# Substitutions in a minibinder against a Fluviicola acetyltransferase

The target is a GCN5-related N-acetyltransferase from Fluviicola, a member of a family that typically transfers acetyl groups from acetyl-CoA to amines.

Target sequence: MYTIIPFEKKYQEGISEMMTGIQDEFEILFRNPDGKQISDIAGPENLFWIALNGNEVAGTIGVSRIDDDSAFLRHLFVSKEHRGAQSNVSKRLLDIALNEAKILGYKSIYLGTMEQFKAAQRFYSKNNFVCIPREALPTEMPVSPMDTIFYLLKNKELNPAL

Starting binder, 67 residues: SLAEFREEIEEALQKMLDIDGLSAEEALFELLEEANEPAGDNLSEEELKIFREVAREFEEEEARRRQ

The predicted pose of the binder on its target:
Amino acid sequence: MYTIIPFEKKYQEGISEMMTGIQDEFEILFRNPDGKQISDIAGPENLFWIALNGNEVAGTIGVSRIDDDSAFLRHLFVSKEHRGAQSNVSKRLLDIALNEAKILGYKSIYLGTMEQFKAAQRFYSKNNFVCIPREALPTEMPVSPMDTIFYLLKNKELNPAL
Amino acid sequence: SLAEFREEIEEALQKMLDIDGLSAEEALFELLEEANEPAGDNLSEEELKIFREVAREFEEEEARRRQ
Repeated sequence: MYTIIPFEKKYQEGISEMMTGIQDEFEILFRNPDGKQISDIAGPENLFWIALNGNEVAGTIGVSRIDDDSAFLRHLFVSKEHRGAQSNVSKRLLDIALNEAKILGYKSIYLGTMEQFKAAQRFYSKNNFVCIPREALPTEMPVSPMDTIFYLLKNKELNPAL
Repeated sequence: SLAEFREEIEEALQKMLDIDGLSAEEALFELLEEANEPAGDNLSEEELKIFREVAREFEEEEARRRQ
């Protein structure tokens, strides 16, 4: 049974263990870069949640502020043994992140991914994200060099644009 | 195609090193973040094999550069 909670520093070691498992799955020998751990980034403008299975971190998600009206998703990781429709960890993490973004007053939630990664695109489309051109992104949004396709979710309850 | 997938991954990694100035670890972390599947496997078995081959070659080249 998974519990979704806000990030706390005490979970960083478990997150690093999850990341090692994911790196091992992809057979990557290099480890996490300096200054890129969630404990290095977390703060009032960079909120994170984790999925726990007992003492194990099974997944993470982050919401990062762009401006008063807009945020973007980052760091959605799910360990291999916790992926799939039966666990639904990715959906549960996304739902919590979106609900908190709505509570904070964000009207637009953005994300980017690679066009090669079709399952991620289907996941976001099923969750009401709409594909948008790069030119529609807020100028202040950090864009990963890897991102080639972009999505937007408008929070209609906080900004009732039709 | 699998060949296009391989080329795109290789080009993205090289661009991150040469144009964006990322370290090899930063480049692989970015690629891994994109490849991690939210609802199931994002890569086919064949794509995963290619990903692993490209990542291995990339790490070996960077290890040699650091000598």

The site on the target takes in F26 and the loop that follows it, a stretch around F77, the segment from M114 to F123, and a loop bearing P145 and M146. The binder has three helices and lays the second across this surface, with the flanking helices and a connecting loop reaching the edges.

All structures and binding effects here are computed, and none has been tested experimentally. Each round makes one substitution in the binder's working design, the best sequence up to that point.

## Round 1: E25R

E25R is flagged as probably binding far more loosely than the starting design. Binder E25, on helix 2, lies against target F30 and P33, whereas the arginine variant cannot be placed reliably. Reversing the charge near target R31 may be unfavorable, although the glutamate makes no salt bridge to it. E25 stays.

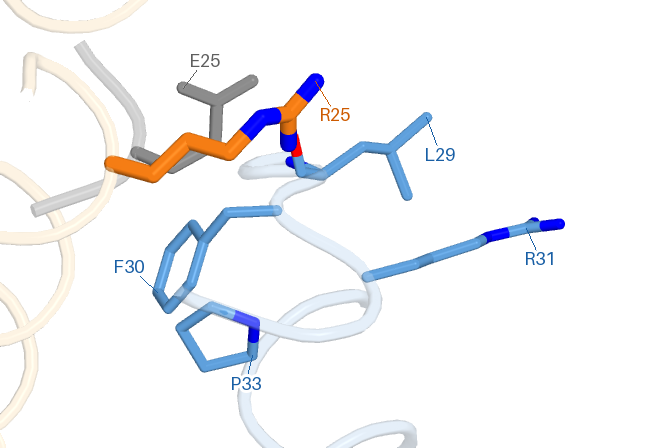
E25R beside target F30, R31 and P33, with the old side chain gray, the new one orange and target residues blue. Throughout, dashed lines are the polar contacts of just the one model drawn; the text follows the consensus of the predictions, so the two can differ.

## Round 2: N36L

Compared with the working design, the binder carrying N36L shows essentially no change in predicted affinity. The asparagine, at the end of helix 2, touches target I22 and F77 and hydrogen-bonds to the V78 backbone. Leucine gives up that bond and reaches target F26, which binder A35 no longer touches. The exchanges seem to cancel, and N36L is not adopted.

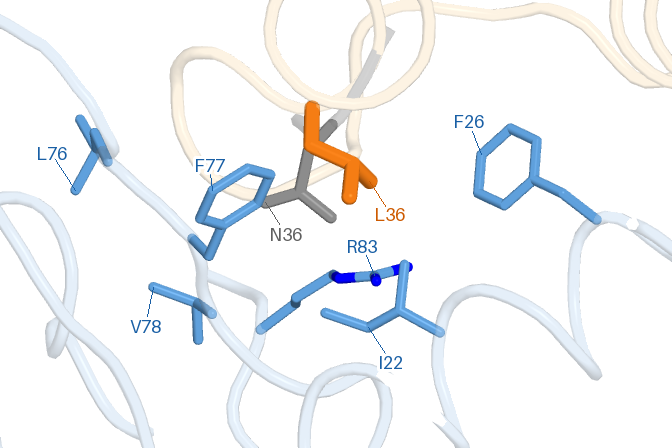
N36L among target I22, F26, F77 and V78.

## Round 3: L32A

For the L32A variant, predicted affinity falls. Binder L32 projects from helix 2 into a largely hydrophobic patch formed by target I22, Q23, F26 and I28. The alanine variant has no dependable pose, but a methyl group would presumably leave much of that space empty. The leucine is retained.

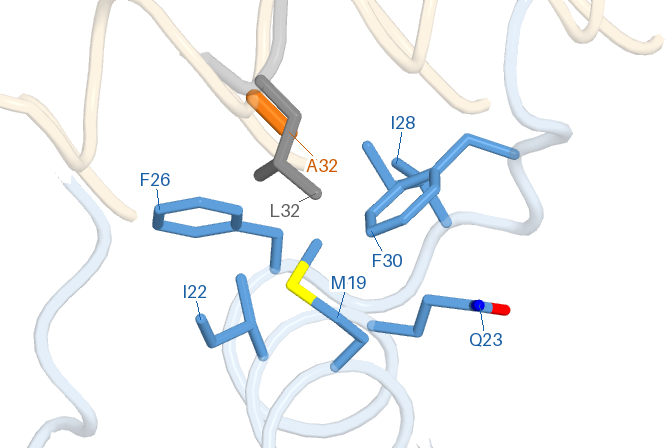
L32A with target I22, Q23, F26 and I28.

## Round 4: F51L

F51L comes out as probably much looser than the working design. Binder F51 meets target F26 and I28 from helix 3, and with leucine the binding mode becomes uncertain. Hydrophobicity alone appears insufficient here, perhaps because the broad ring also braces the binder's helices. F51 remains.

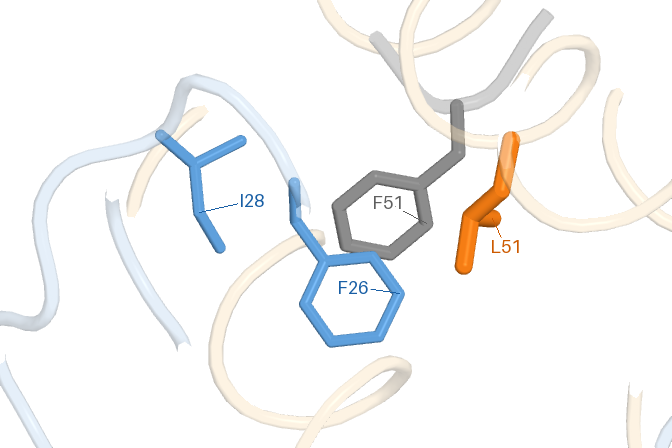
F51L next to target F26 and I28.

## Round 5: P38G

Against the working design, P38G brings a predicted gain in affinity. The proline, in the loop after helix 2, rests against target L76, S90, A120 and F123. Glycine sheds that packing but keeps the backbone hydrogen bond to target S90. Elsewhere, contacts with target M114, P145 and M146 rearrange.

Lost packing does not explain a gain, but a more flexible loop may settle into the site with less strain. P38G enters the working design.

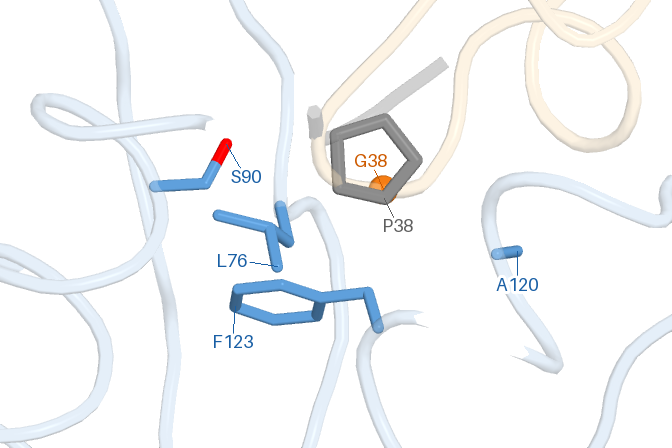
P38G among target L76, S90, A120 and F123.

## Round 6: E25T

With E25T, predicted affinity drops sharply. Threonine touches target F30 as the glutamate does, but binder E59 loses its packing and backbone hydrogen bond with target L29. Removing the charge and putting a β-branched residue into a helix could both contribute. The substitution is discarded.

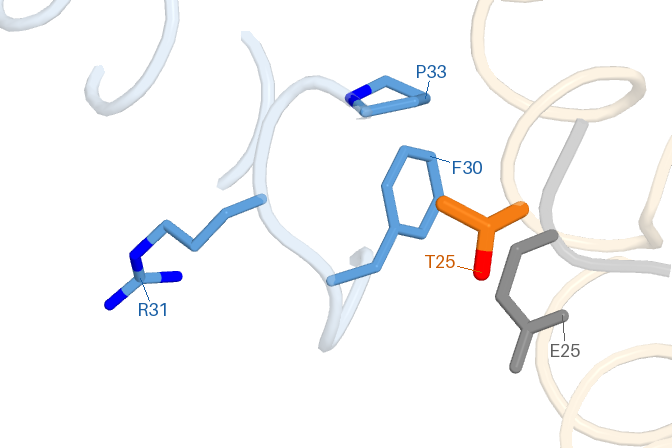
E25T near target F30, R31 and P33.

## Round 7: F29L

F29L is flagged as probably looser than the working design. The binder's ring, midway along helix 2, now spreads across target Q23, I28 and the run from F30 to P33. Leucine reaches only Q23 and N32. This loop seems to need a broad, flat partner, and the phenylalanine is kept.

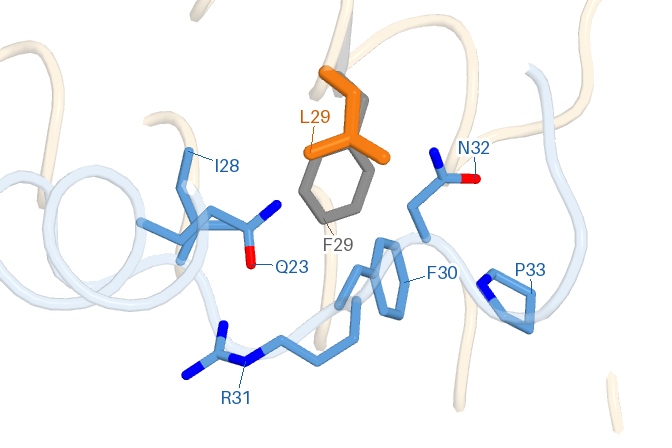
F29L against target Q23, I28 and F30 through P33.

## Round 8: N36A

In comparison to the working design, the N36A binder is predicted to gain affinity. At this stage the asparagine contacts target I22 and F77 and hydrogen-bonds to R83. Alanine keeps only the F77 contact, while neighboring binder E37 gains a hydrogen bond to the target H75 backbone.

Since leucine was tolerated earlier, the amide looks dispensable. Alanine may do better by favoring the helix and leaving its neighbors room. N36A is carried forward alongside P38G.

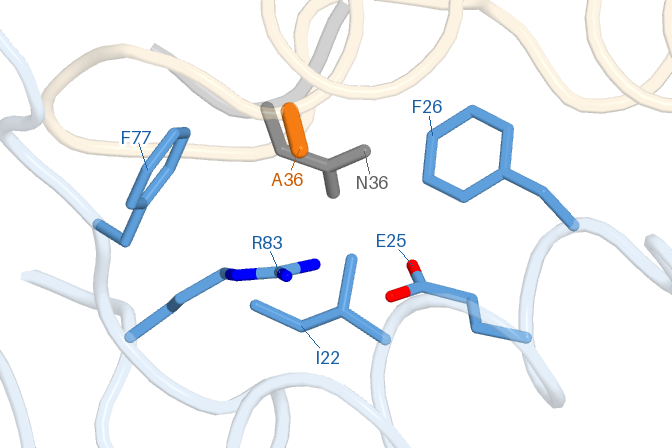
N36A with target I22, F77 and R83.

## Round 9: R52K

For R52K, computed affinity declines. From helix 3, the arginine forms a salt bridge with target E27, leans on F26 and hydrogen-bonds to the backbone of target E25. Lysine preserves the interaction with E27 but loses the others. The flat guanidinium group, with its multiple donors, apparently supplies more than charge, so R52 stays.

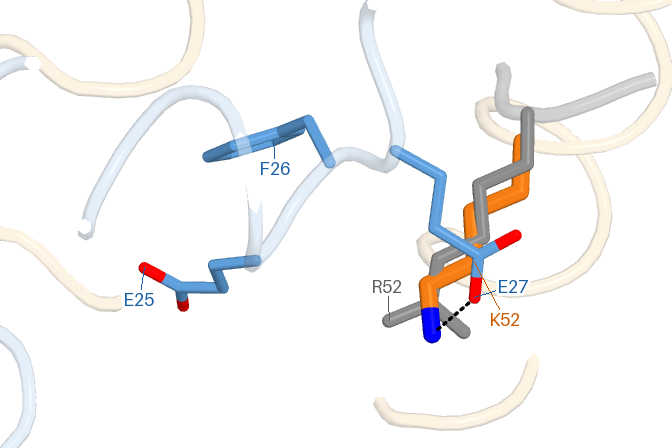
R52K facing target E25, F26 and E27.

## Round 10: E26Q

E26Q is probably indistinguishable from the working design in binding. Glutamate and glutamine both rest on target P33 from the start of helix 2, suggesting that this contact depends little on charge. Binder helix 1 shuffles its contacts with no evident benefit, and E26 is left in place.

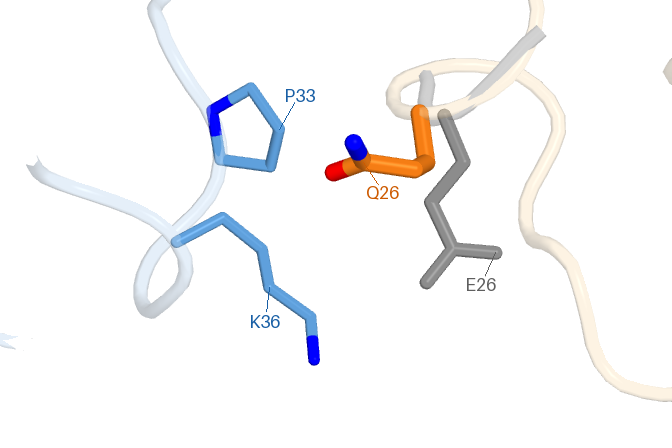
E26Q beside target P33 and K36.

## Round 11: A39E

Relative to the working design, A39E causes a large loss of predicted affinity. The binder's loop alanine sits against target F123. Glutamate leaves that ring to make contacts and hydrogen bonds with target R83 and S90, while binder F29 loses touch with target Q23 and R31. The new bonds may not repay the cost of desolvating a carboxylate and shifting the binder. A39 is retained.

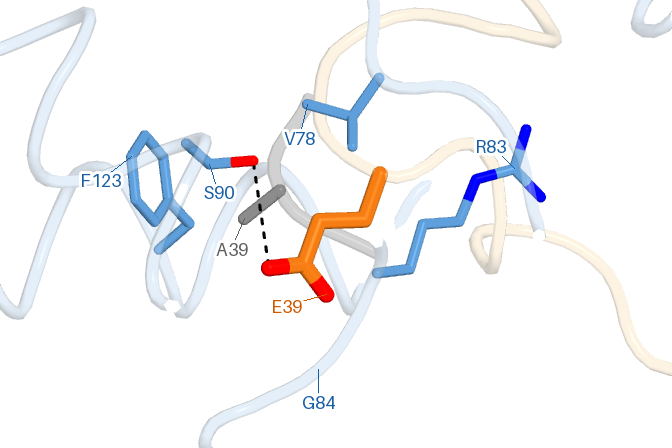
A39E among target R83, S90 and F123.

## Round 12: E25N

For the E25N variant, predicted affinity goes down. Asparagine keeps the target F30 contact and adds a hydrogen bond to the R31 backbone, but binder L28 and F29 lose target I28 and Q23, respectively. Arginine, threonine and asparagine all remove the negative charge, which may be the common cause, though the contacts do not establish it. The glutamate stays.

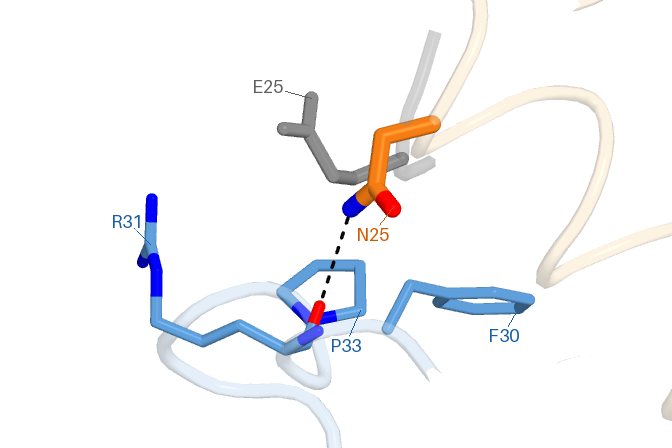
E25N alongside target F30, R31 and P33.

## Round 13: D20I

D20I is flagged as probably far looser than the working design. The aspartate, at the end of helix 1, touches target P145, and the isoleucine variant yields no trustworthy pose. So modest a contact hardly explains the loss; a bulky, branched residue might disturb the turn into helix 2. D20I is dropped.

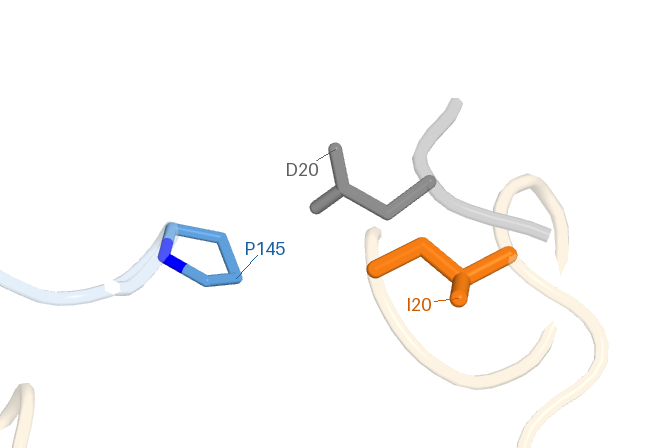
D20I near target P145, with the variant laid onto the earlier design's pose.

## Round 14: E37G

Compared with the working design, the E37G binder loses predicted affinity. The glutamate, just past helix 2, lies along target L76 and F77 and hydrogen-bonds to the H75 backbone. Glycine merely grazes L76. Besides removing those interactions, a second glycine beside binder G38 may leave the loop too mobile. E37 remains.

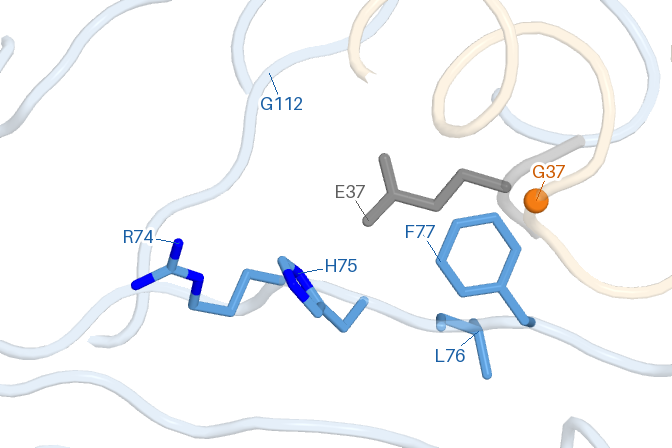
E37G with target H75, L76 and F77.

## Round 15: M16A

With M16A, predicted affinity rises. The methionine on helix 1 presses against target P145 and M146, whereas alanine only brushes M146. Binder L22 now reaches target P145, and binder E30 reaches M146. Farther away, binder E37 releases target H75 and F77.

Trimming the long side chain may let this target loop nestle against other parts of the binder. M16A joins P38G and N36A in the working design.

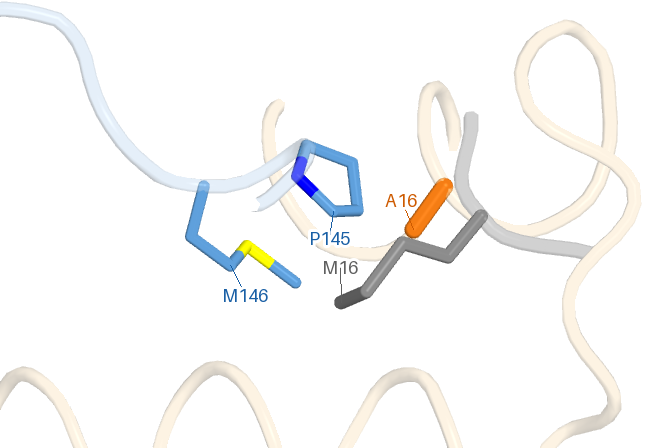
M16A opposite target P145 and M146.

## Round 16: L31T

L31T is probably much looser in binding than the working design. Binder L31, on helix 2, sits against target M114 and M146, while threonine makes only glancing contact with them and with F117. The salt bridge from binder E30 to target K36 also disappears. A short, polar side chain seems a poor match for these methionines, and the leucine is kept.

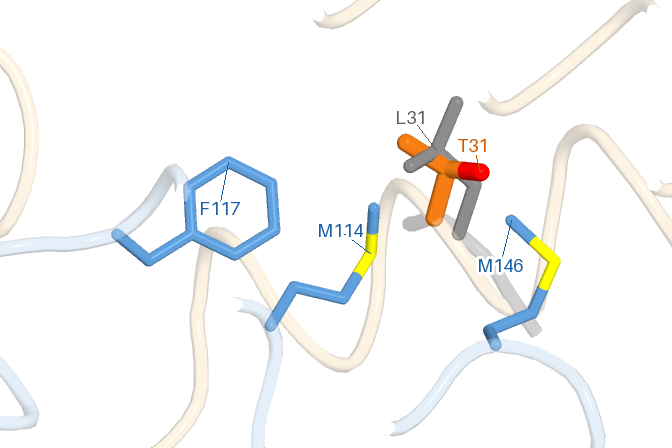
L31T among target M114, F117 and M146.

## Round 17: E59M

In comparison to the working design, E59M shows a predicted loss of affinity. The helix 3 glutamate lies along target I28, L29 and F30 and hydrogen-bonds to the backbone of the latter two. Methionine finds no stable contact with the target. Despite the hydrophobic side chains on this loop, its exposed backbone appears to need a good acceptor. E59 stays.

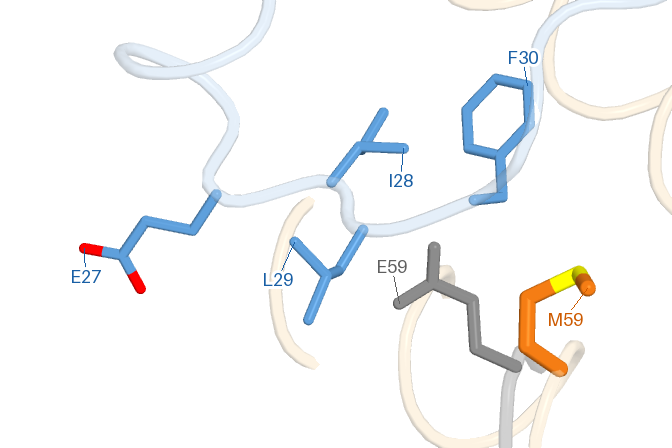
E59M beside target I28, L29 and F30.

## Round 18: E62R

For E62R, modelled affinity falls. Both side chains touch target F30 from late in helix 3, and the only contact lost is between binder E25 and target P33. The contacts say little about the cause, though the charge reversal could upset the local electrostatics. E62R is not taken up.

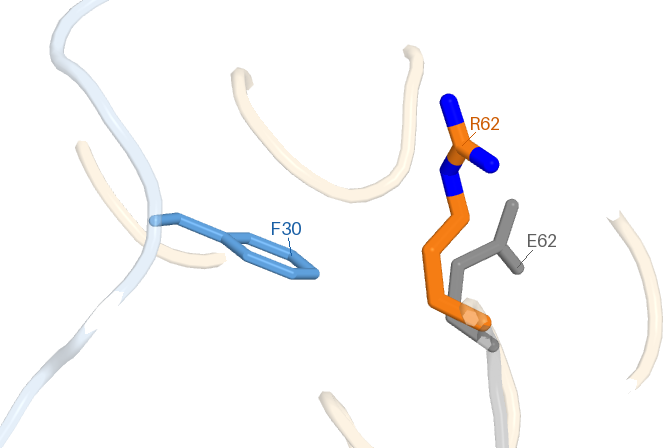
E62R next to target F30.

## Round 19: E34D

E34D is flagged as probably looser than the working design. Both acids on helix 2 touch target M114 and F117 and sit near the like charge of D147. Aspartate adds a contact with target T113, but binder F29 loses target Q23 and I28. The shorter side chain, which also favors helices less, may shift how helix 2 is seated. E34 is retained.

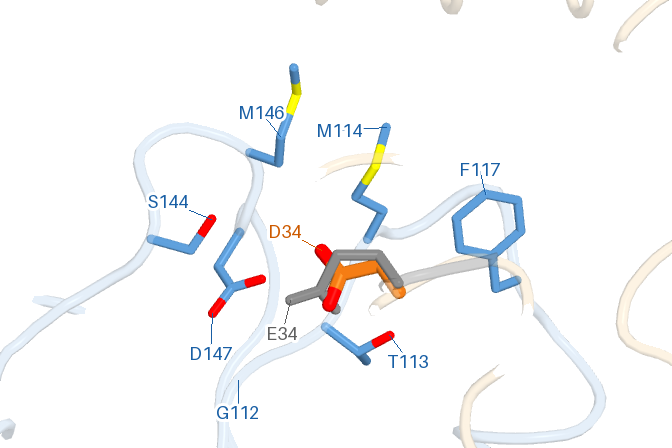
E34D with target T113, M114, F117 and D147.

## The final design

The best design overall carries M16A, N36A and P38G. It is predicted to bind far better than the starting sequence, and its interface is modelled with confidence.

Final sequence: SLAEFREEIEEALQKALDIDGLSAEEALFELLEEAAEGAGDNLSEEELKIFREVAREFEEEEARRRQ

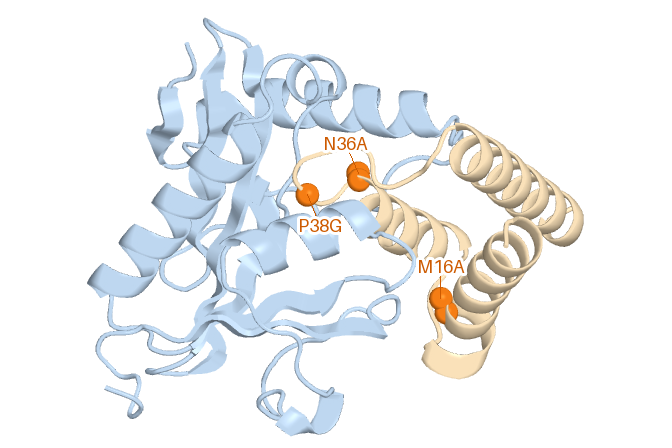
The final complex, with the target pale blue, the binder pale orange and side chains that differ from the start as orange spheres.

## What this target wants from a binder

The predictions favor substantial hydrophobic side chains at the center of the interface. Binder F29 covers the target loop around F30, binder L32 and F51 meet target F26, and binder L31 sits against target M114 and M146. Shrinking any of these is predicted to weaken binding.

Around that center, they favor particular polar groups: binder R52 for target E27 and the adjacent backbone, binder E59 for the backbone of target L29 and F30, and a full-length glutamate at binder position 37. Binder D20, E25, E34 and E62 also outperform every replacement tried, for less certain reasons, whereas position 26 accepts glutamine.

Small residues are favored at binder positions 16, 36, 38 and 39, with glycine at 38 and alanine at the others. The changes to avoid, on these predictions, are charge reversals near target F30, an acid in place of the alanine against target F123, and adding or keeping bulk simply because it makes more contacts.